User: The target is a protein labelled as a hydrogenase, possibly just one domain of it, and the binder is an antibody Fv, numbered sequentially along each chain.

Target: MAEYVKKIGVIAYIRKEAKEAQSAFEELGGESGIIAEAYEDLASELEDFPAAEVAPVRHGRWEEADWVEPDYSGFELIRTPKAAWRCSRCCNCFKKELLWKDNYCPNCGARMDGAE

Starting heavy and light chains: VH: EVQLQESGPSLVKPSQTLSLTCSVTGDSVSTRRWSWIRKFPGNKLEYMGYIDYDGDIFYHPSLKSRISITRDTSKNQHYLQLSSVTTEDTATYYCANLHRNYWGEGTLVTVSA VL: DIVLTQSPATLSVTPGDSVSLSCRASQSILNGLHWYQQKSHESPRLLIKYASQLLSGIPSRFSGSGSGTDFTLSINSVETEDFGMYFCQQRFAGLKTFGGGTKLEIK

A model of the two together, with the target as the first chain:
Amino acid sequence: MAEYVKKIGVIAYIRKEAKEAQSAFEELGGESGIIAEAYEDLASELEDFPAAEVAPVRHGRWEEADWVEPDYSGFELIRTPKAAWRCSRCCNCFKKELLWKDNYCPNCGARMDGAE
Amino acid sequence: EVQLQESGPSLVKPSQTLSLTCSVTGDSVSTRRWSWIRKFPGNKLEYMGYIDYDGDIFYHPSLKSRISITRDTSKNQHYLQLSSVTTEDTATYYCANLHRNYWGEGTLVTVSA
Amino acid sequence: DIVLTQSPATLSVTPGDSVSLSCRASQSILNGLHWYQQKSHESPRLLIKYASQLLSGIPSRFSGSGSGTDFTLSINSVETEDFGMYFCQQRFAGLKTFGGGTKLEIK
Repeated sequence: MAEYVKKIGVIAYIRKEAKEAQSAFEELGGESGIIAEAYEDLASELEDFPAAEVAPVRHGRWEEADWVEPDYSGFELIRTPKAAWRCSRCCNCFKKELLWKDNYCPNCGARMDGAE
Repeated sequence: EVQLQESGPSLVKPSQTLSLTCSVTGDSVSTRRWSWIRKFPGNKLEYMGYIDYDGDIFYHPSLKSRISITRDTSKNQHYLQLSSVTTEDTATYYCANLHRNYWGEGTLVTVSA
Repeated sequence: DIVLTQSPATLSVTPGDSVSLSCRASQSILNGLHWYQQKSHESPRLLIKYASQLLSGIPSRFSGSGSGTDFTLSINSVETEDFGMYFCQQRFAGLKTFGGGTKLEIK
């Protein structure tokens, strides 16, 4: 399973460390000057690293709903009470007997963990 | 691909202010540390200073009273101003990003009456 | 201020010779020394960072050594494209001081 980090956050952390090392160098001298320079090099190189194309995770929950479908004629609607799961994010409905407790909505891709 | 190009007047009179622009393409001015370096007649290089990604500045101590490095992130440019110039400020001026080793082509500025 | 003294000022050689260029710092700069080449009408080209780290794309005939106050750039078997100016630069302090340069010219 791949793990991802926010590139801008990693760079900001490294830049904070560079400024702390530079401040230590200005006060005490010594190897902190080389440390500051190396951190600035690293942050600058990371700015050029390609970022992975990822989407923000959307979150939703399964809500109990009636299943509605046309009869064989197509002129009437048949409502079966509590026979569907509805995605809270996209509102699409799925028959309970065909939904296998999926962790993601098959229609919109939301993670069905109830977080908001 | 990153390109840096210096622009500004090539002739400046003594006591005036030298003003140069570095235009950056292929990169963002707001995310880098940008330096100015000049080369005197006789092939001597002098590091003048920088403006950082957060707007912090550093200046050569001998220039501190006369130098200003600024930027305009909306135009993707950064600037050098050097006031009260003399003929000793005649040099080729470079803008650079030293950490990624990007250099402009340089522009000769002559200070002459 | 950190002063970098480069010697010799001019070095005249024949292609195929091996040479060493010196840079001496007025105080210890640890390994914080970079080497540049600058040919006529070009911008400086970084060759070596942190005394001895050869940049990608730079020919292996270039090498750097030293630490503290004494640094050397070596060119093994000089080629015709190597003639030009060579500068050291310290990256130890915030003021990124350059040395006075060594001109490598054809004998």

What is the site like?

Reply: It is mostly helical and acidic, with Glu37, Glu40, Asp41 and Asp48 flanked by basic Arg15 and Lys19 and hydrophobic Phe25 and Ile34. All structures and binding effects here are computed, not measured. Each variant is compared with the template, the best design so far.

User: What does heavy Y53D, in CDR-H2, do?

Reply: It gives a predicted loss. Tyr53 lies against the target's Arg15 and Lys19 and hydrogen-bonds to Glu40. With aspartate, the model finds no reliable pose, so any explanation is tentative, but a short acid may replace the ring poorly and repel Glu40.

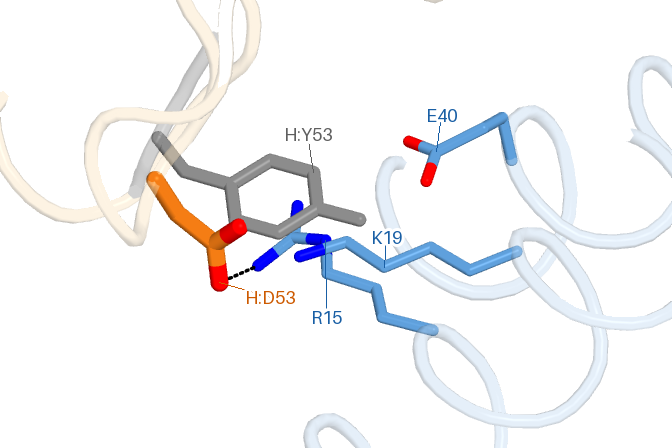
Heavy Y53D near Arg15, Lys19 and Glu40, with the old side chain gray, the new one orange and target residues blue. Here and below, any dashes link polar atoms that lie close in one sampled model; only those that persist from model to model count as bonds in the text.

User: And heavy T31Q with light F92W?

Reply: Another predicted loss. In CDR-H1, Gln31 keeps the backbone hydrogen bond to the target's Arg15 and adds contact with Glu47. In CDR-L3, Trp92 retains Gly30 and Ile34 but loses Phe25. The larger ring may fit poorly, though neither edit is isolated.

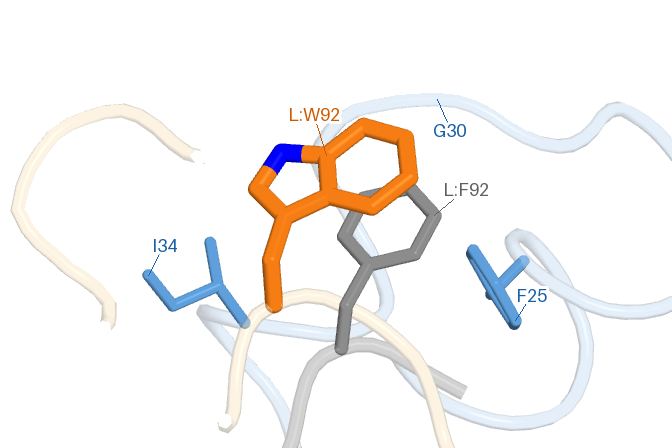
Light F92W beside the target's Phe25, Gly30 and Ile34.

User: What about light F92L?

Reply: This is a predicted gain and becomes the template. Leucine keeps the target's Phe25 and Ile34 and touches Gly33 instead of Gly30. A branched hydrophobic side chain probably fits this helical surface better than a ring.

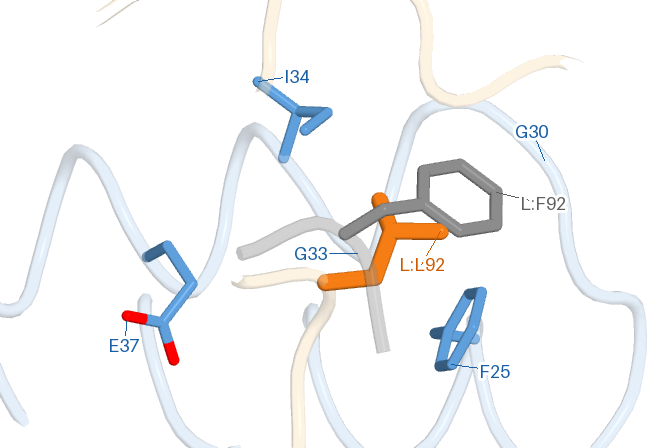
Light F92L among the target's Phe25, Gly33 and Ile34.

User: Heavy R32K with light L30G?

Reply: The prediction is about level, so the template stays. Lys32 preserves the salt bridge to the target's Asp48 but drops arginine's hydrogen bonds to Ser44 and contact with Glu47. In CDR-L1, Gly30 gives up most of leucine's packing on Glu31 and Ile34. Small new contacts elsewhere may compensate.

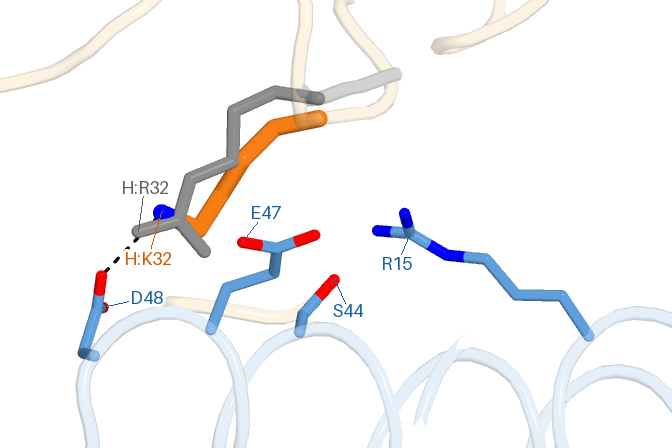
Heavy R32K near the target's Ser44, Glu47 and Asp48.

User: Heavy R100E with light A93P?

Reply: Neither gain nor loss is predicted. In CDR-H3, Glu100 trades a salt bridge with the target's Asp48 for likely repulsion, but hydrogen-bonds to Ser44. Pro93 adds Phe25 and Glu37 to alanine's contacts with Gln22 and Gly33. The effects could offset each other.

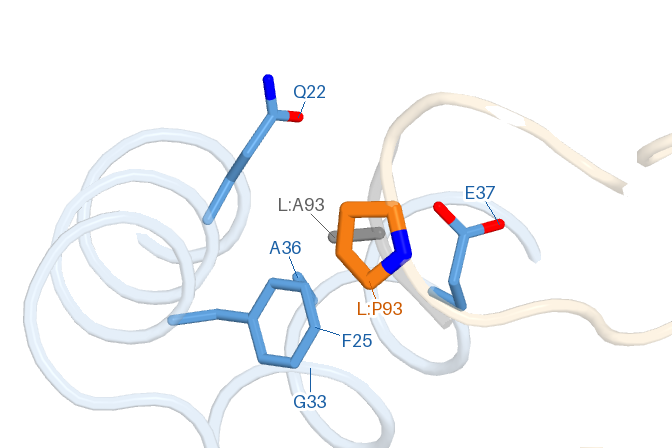
Light A93P near the target's Gln22, Phe25, Gly33 and Glu37.

User: How do heavy D52V and Y53W fare together?

Reply: They bring a large predicted loss. Val52 forfeits the salt bridge to the target's Lys19, and Trp53 leaves Arg15, Lys19 and Glu40 for Ile8. CDR-H2 seems displaced from its charged partners, and either edit could be responsible.

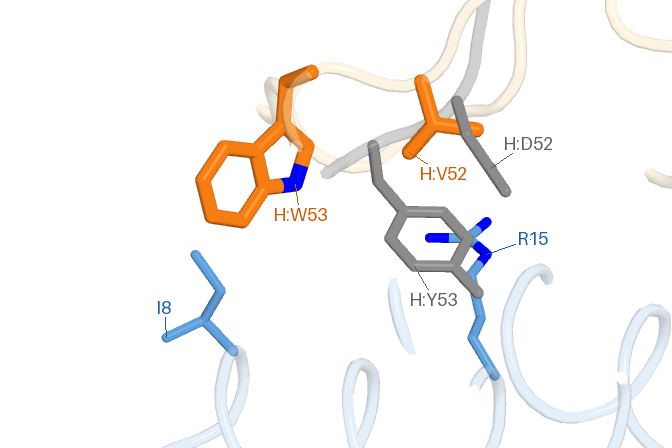
Heavy Y53W and D52V near the target's Ile8 and Arg15, with the old binder laid onto the new pose.

User: Light G94K?

Reply: A predicted gain, and it is carried forward. Glycine at this CDR-L3 position hardly reaches the target, whereas lysine rests against Gln22. The added reach probably helps, as may a positive charge near the target's Glu26.

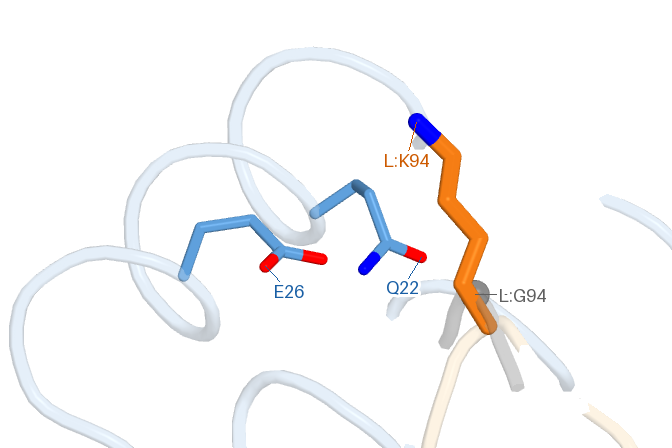
Light G94K beside the target's Gln22 and Glu26.

User: Heavy D54G with light I29P?

Reply: Predicted binding is essentially unchanged. Gly54 loses a salt bridge to the target's Lys19, perhaps tolerable because neighboring heavy-chain aspartates remain. Light position 29 only grazes Ile34 with either side chain.

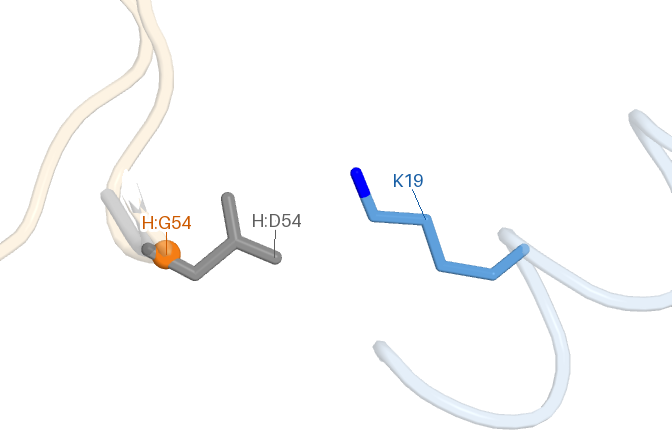
Heavy D54G near the target's Lys19.

User: Heavy Y102F with light R91G?

Reply: The pair produces a predicted loss. In CDR-H3, Phe102 lacks the hydroxyl that bonds to the target's Asp48. In CDR-L3, Gly91 gives up arginine's packing and salt bridge with Glu37. Each removes a partner for an acid, so both may contribute.

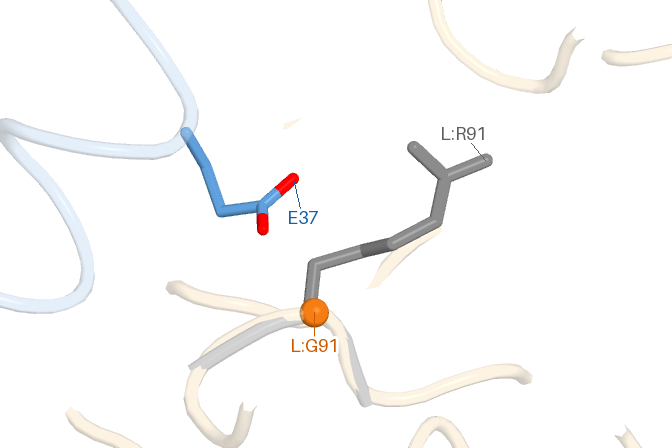
Light R91G near the target's Glu37.

User: Light G32D, in CDR-L1?

Reply: The model predicts a loss. Aspartate gains contact with the target's Ile34, but heavy Tyr102, light Lys49 and light Tyr50 lose polar links to Asp48, Glu45 and Ala38, respectively. An extra acid near this acidic helix may unsettle the pose.

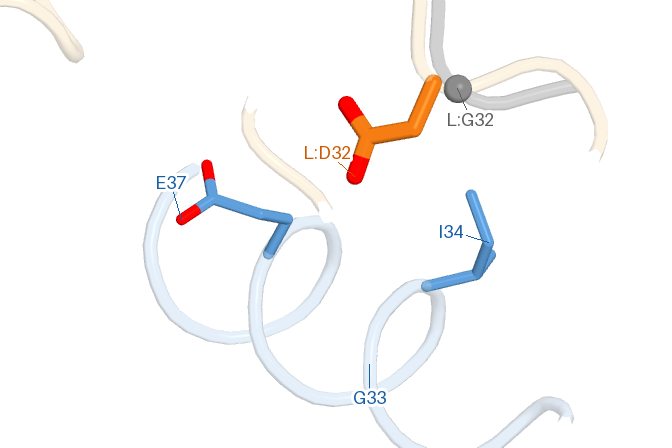
Light G32D near the target's Gly33, Ile34 and Glu37.

User: Heavy R32H with light A93S?

Reply: Together they yield a predicted gain and form the new template. His32 lies against the target's Ser44 and Glu47, with a hydrogen bond to Asp48 replacing the salt bridge. Ser93 makes fuller contact with Phe25, and heavy Arg100 now also packs against Asp48. The fit may be closer, but neither edit can be credited alone.

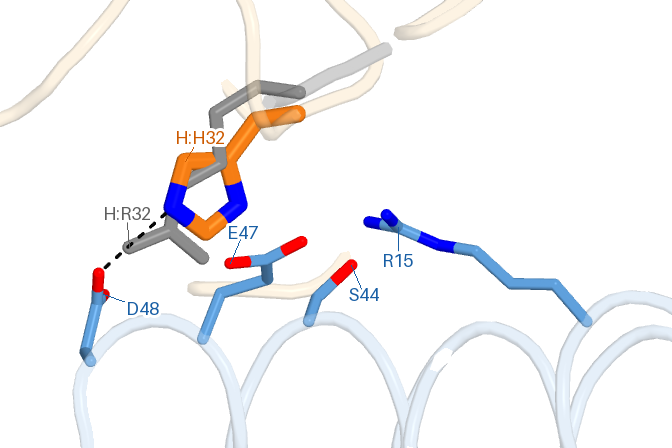
Heavy R32H beside the target's Ser44, Glu47 and Asp48.

User: Heavy R100G?

Reply: Here there is a predicted loss. Arginine spans the target's Ser44, Glu45 and Asp48, with a salt bridge to the last, while glycine just brushes Ser44. Since glutamate is tolerated alongside light A93P, having a side chain here may matter more than its charge.

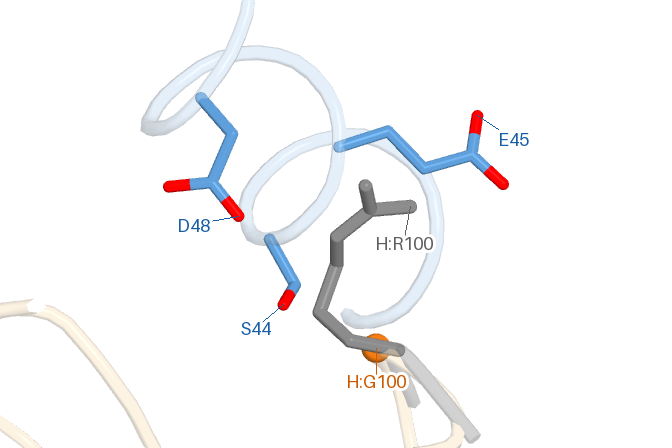
Heavy R100G near the target's Ser44, Glu45 and Asp48.

User: Heavy T31V?

Reply: The prediction holds steady. Valine, similar in shape, keeps both the contact with the target's Glu47 and the backbone hydrogen bond to Arg15. Threonine's hydroxyl appears dispensable.

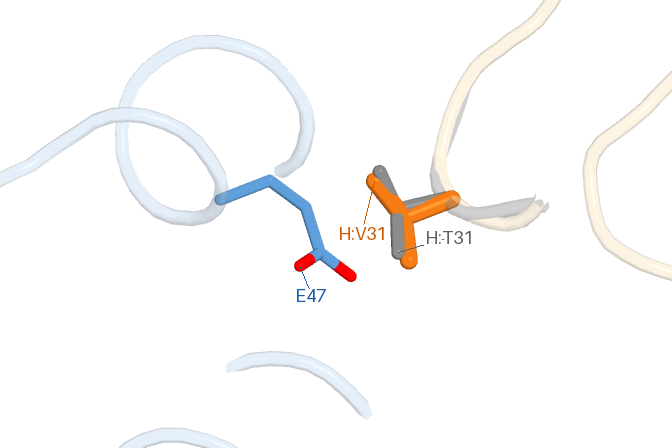
Heavy T31V beside the target's Glu47.

User: Light N31L with light Y50W?

Reply: No clear change is predicted. Leu31 loses only a marginal contact with the target's Ile34. In CDR-L2, Trp50 gives up hydrogen bonds to Asp41 and the Ala38 backbone but covers Ile34, Glu37 and Ala38. Aromatic packing may make up the difference.

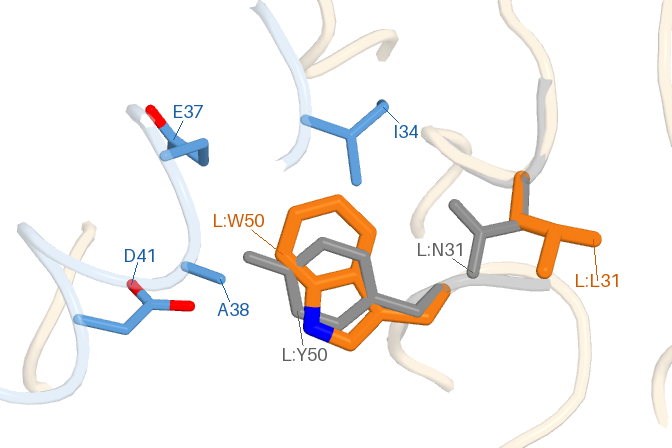
Light Y50W and N31L near the target's Ile34, Glu37, Ala38 and Asp41.

User: Light R91Y?

Reply: The predicted loss is large. Tyrosine still touches the target's Glu37 and hydrogen-bonds to Asp41, but the salt bridge is gone. Heavy His99 and light Tyr50 also lose contact with Glu37. Together with the glycine variant, this suggests the position needs a positive charge, and that a ring may disturb its neighbors.

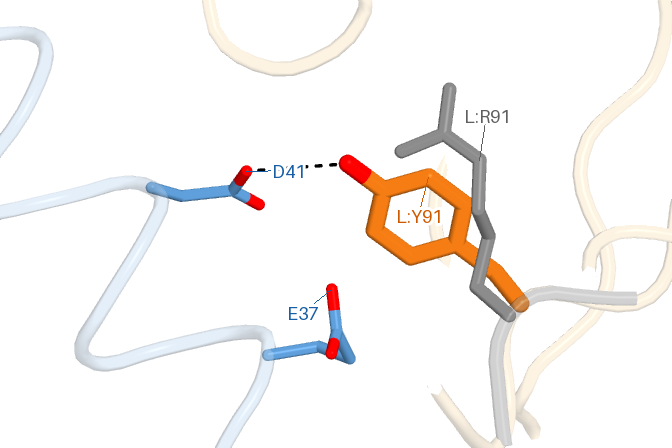
Light R91Y near the target's Glu37 and Asp41.

User: Heavy H32Y with light L92T?

Reply: That combination shows a predicted loss. Tyr32 reproduces histidine's contacts. Thr92 keeps the target's Phe25 and Gly33 and gains a backbone hydrogen bond to Gln22, but loses Ile34. Reduced hydrophobic coverage is a plausible cause, though it is not isolated.

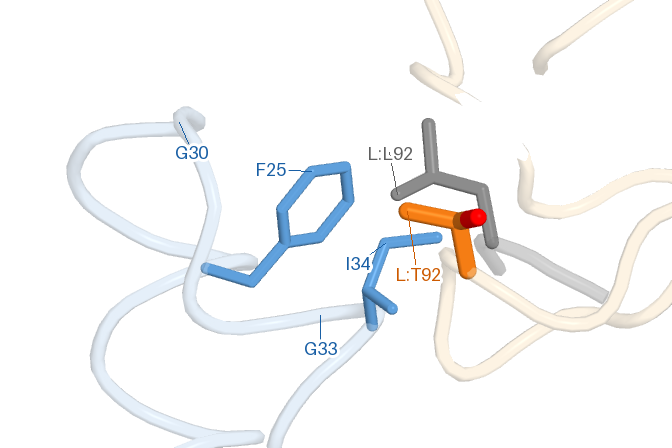
Light L92T among the target's Phe25, Gly33 and Ile34.

User: Light Y50N with light K94Y?

Reply: A loss is predicted, so the template stands. Asn50 makes no lasting contact, abandoning the target's Ile34, Glu37, Ala38 and Asp41. Tyr94 keeps Gln22 but replaces the salt bridge that lysine makes to Glu26 in this template with a hydrogen bond. Either the missing ring or the missing charge could matter.

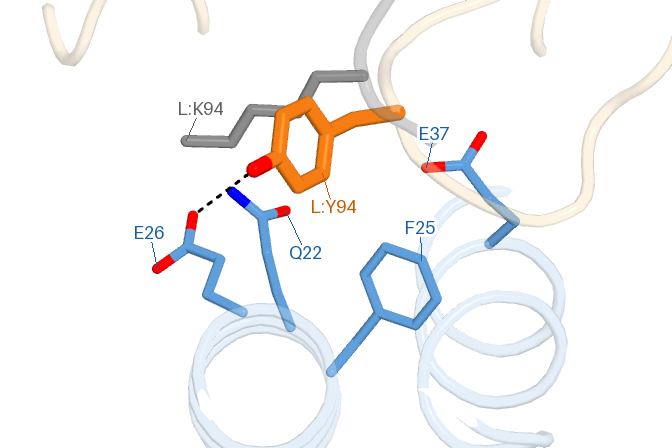
Light K94Y near the target's Gln22 and Glu26.

User: Which design comes out best?

Reply: The one carrying heavy R32H and light F92L, A93S and G94K. It shows a large predicted gain over the start, with a confidently modelled interface.

Final sequences: VH: EVQLQESGPSLVKPSQTLSLTCSVTGDSVSTHRWSWIRKFPGNKLEYMGYIDYDGDIFYHPSLKSRISITRDTSKNQHYLQLSSVTTEDTATYYCANLHRNYWGEGTLVTVSA VL: DIVLTQSPATLSVTPGDSVSLSCRASQSILNGLHWYQQKSHESPRLLIKYASQLLSGIPSRFSGSGSGTDFTLSINSVETEDFGMYFCQQRLSKLKTFGGGTKLEIK

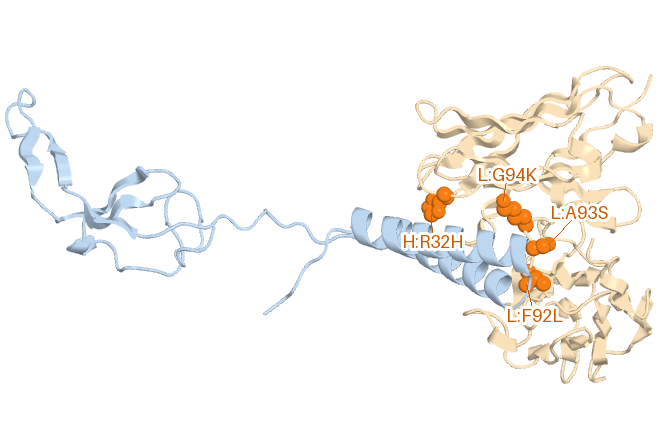
The final complex, with the target pale blue, the binder pale orange and side chains that differ from the start as orange spheres.

User: So what does this target want from a binder?

Reply: The predictions favor basic and hydrogen-bonding side chains along its acidic face. Light Arg91 pairs with Glu37, with the clearest support, and light Lys94 reaches Gln22 and Glu26. Heavy His32, Arg100 and Tyr102 gather around Asp48. Heavy Arg33, heavy His99 and light Lys96 also engage acids, but are untested.

For packing, the predictions favor leucine at light 92 across Phe25 and Ile34, an aromatic ring at light 50, and tyrosine at heavy 53 against Arg15, with nearby aspartates facing Lys19. Heavy 31 accepts threonine or valine.

They argue against replacing light Arg91 or heavy Tyr53, cutting heavy 100 down to glycine, or placing an acid at light 32. Tryptophan or threonine at light 92 and asparagine at light 50 also look unfavorable, though that evidence comes only from paired edits.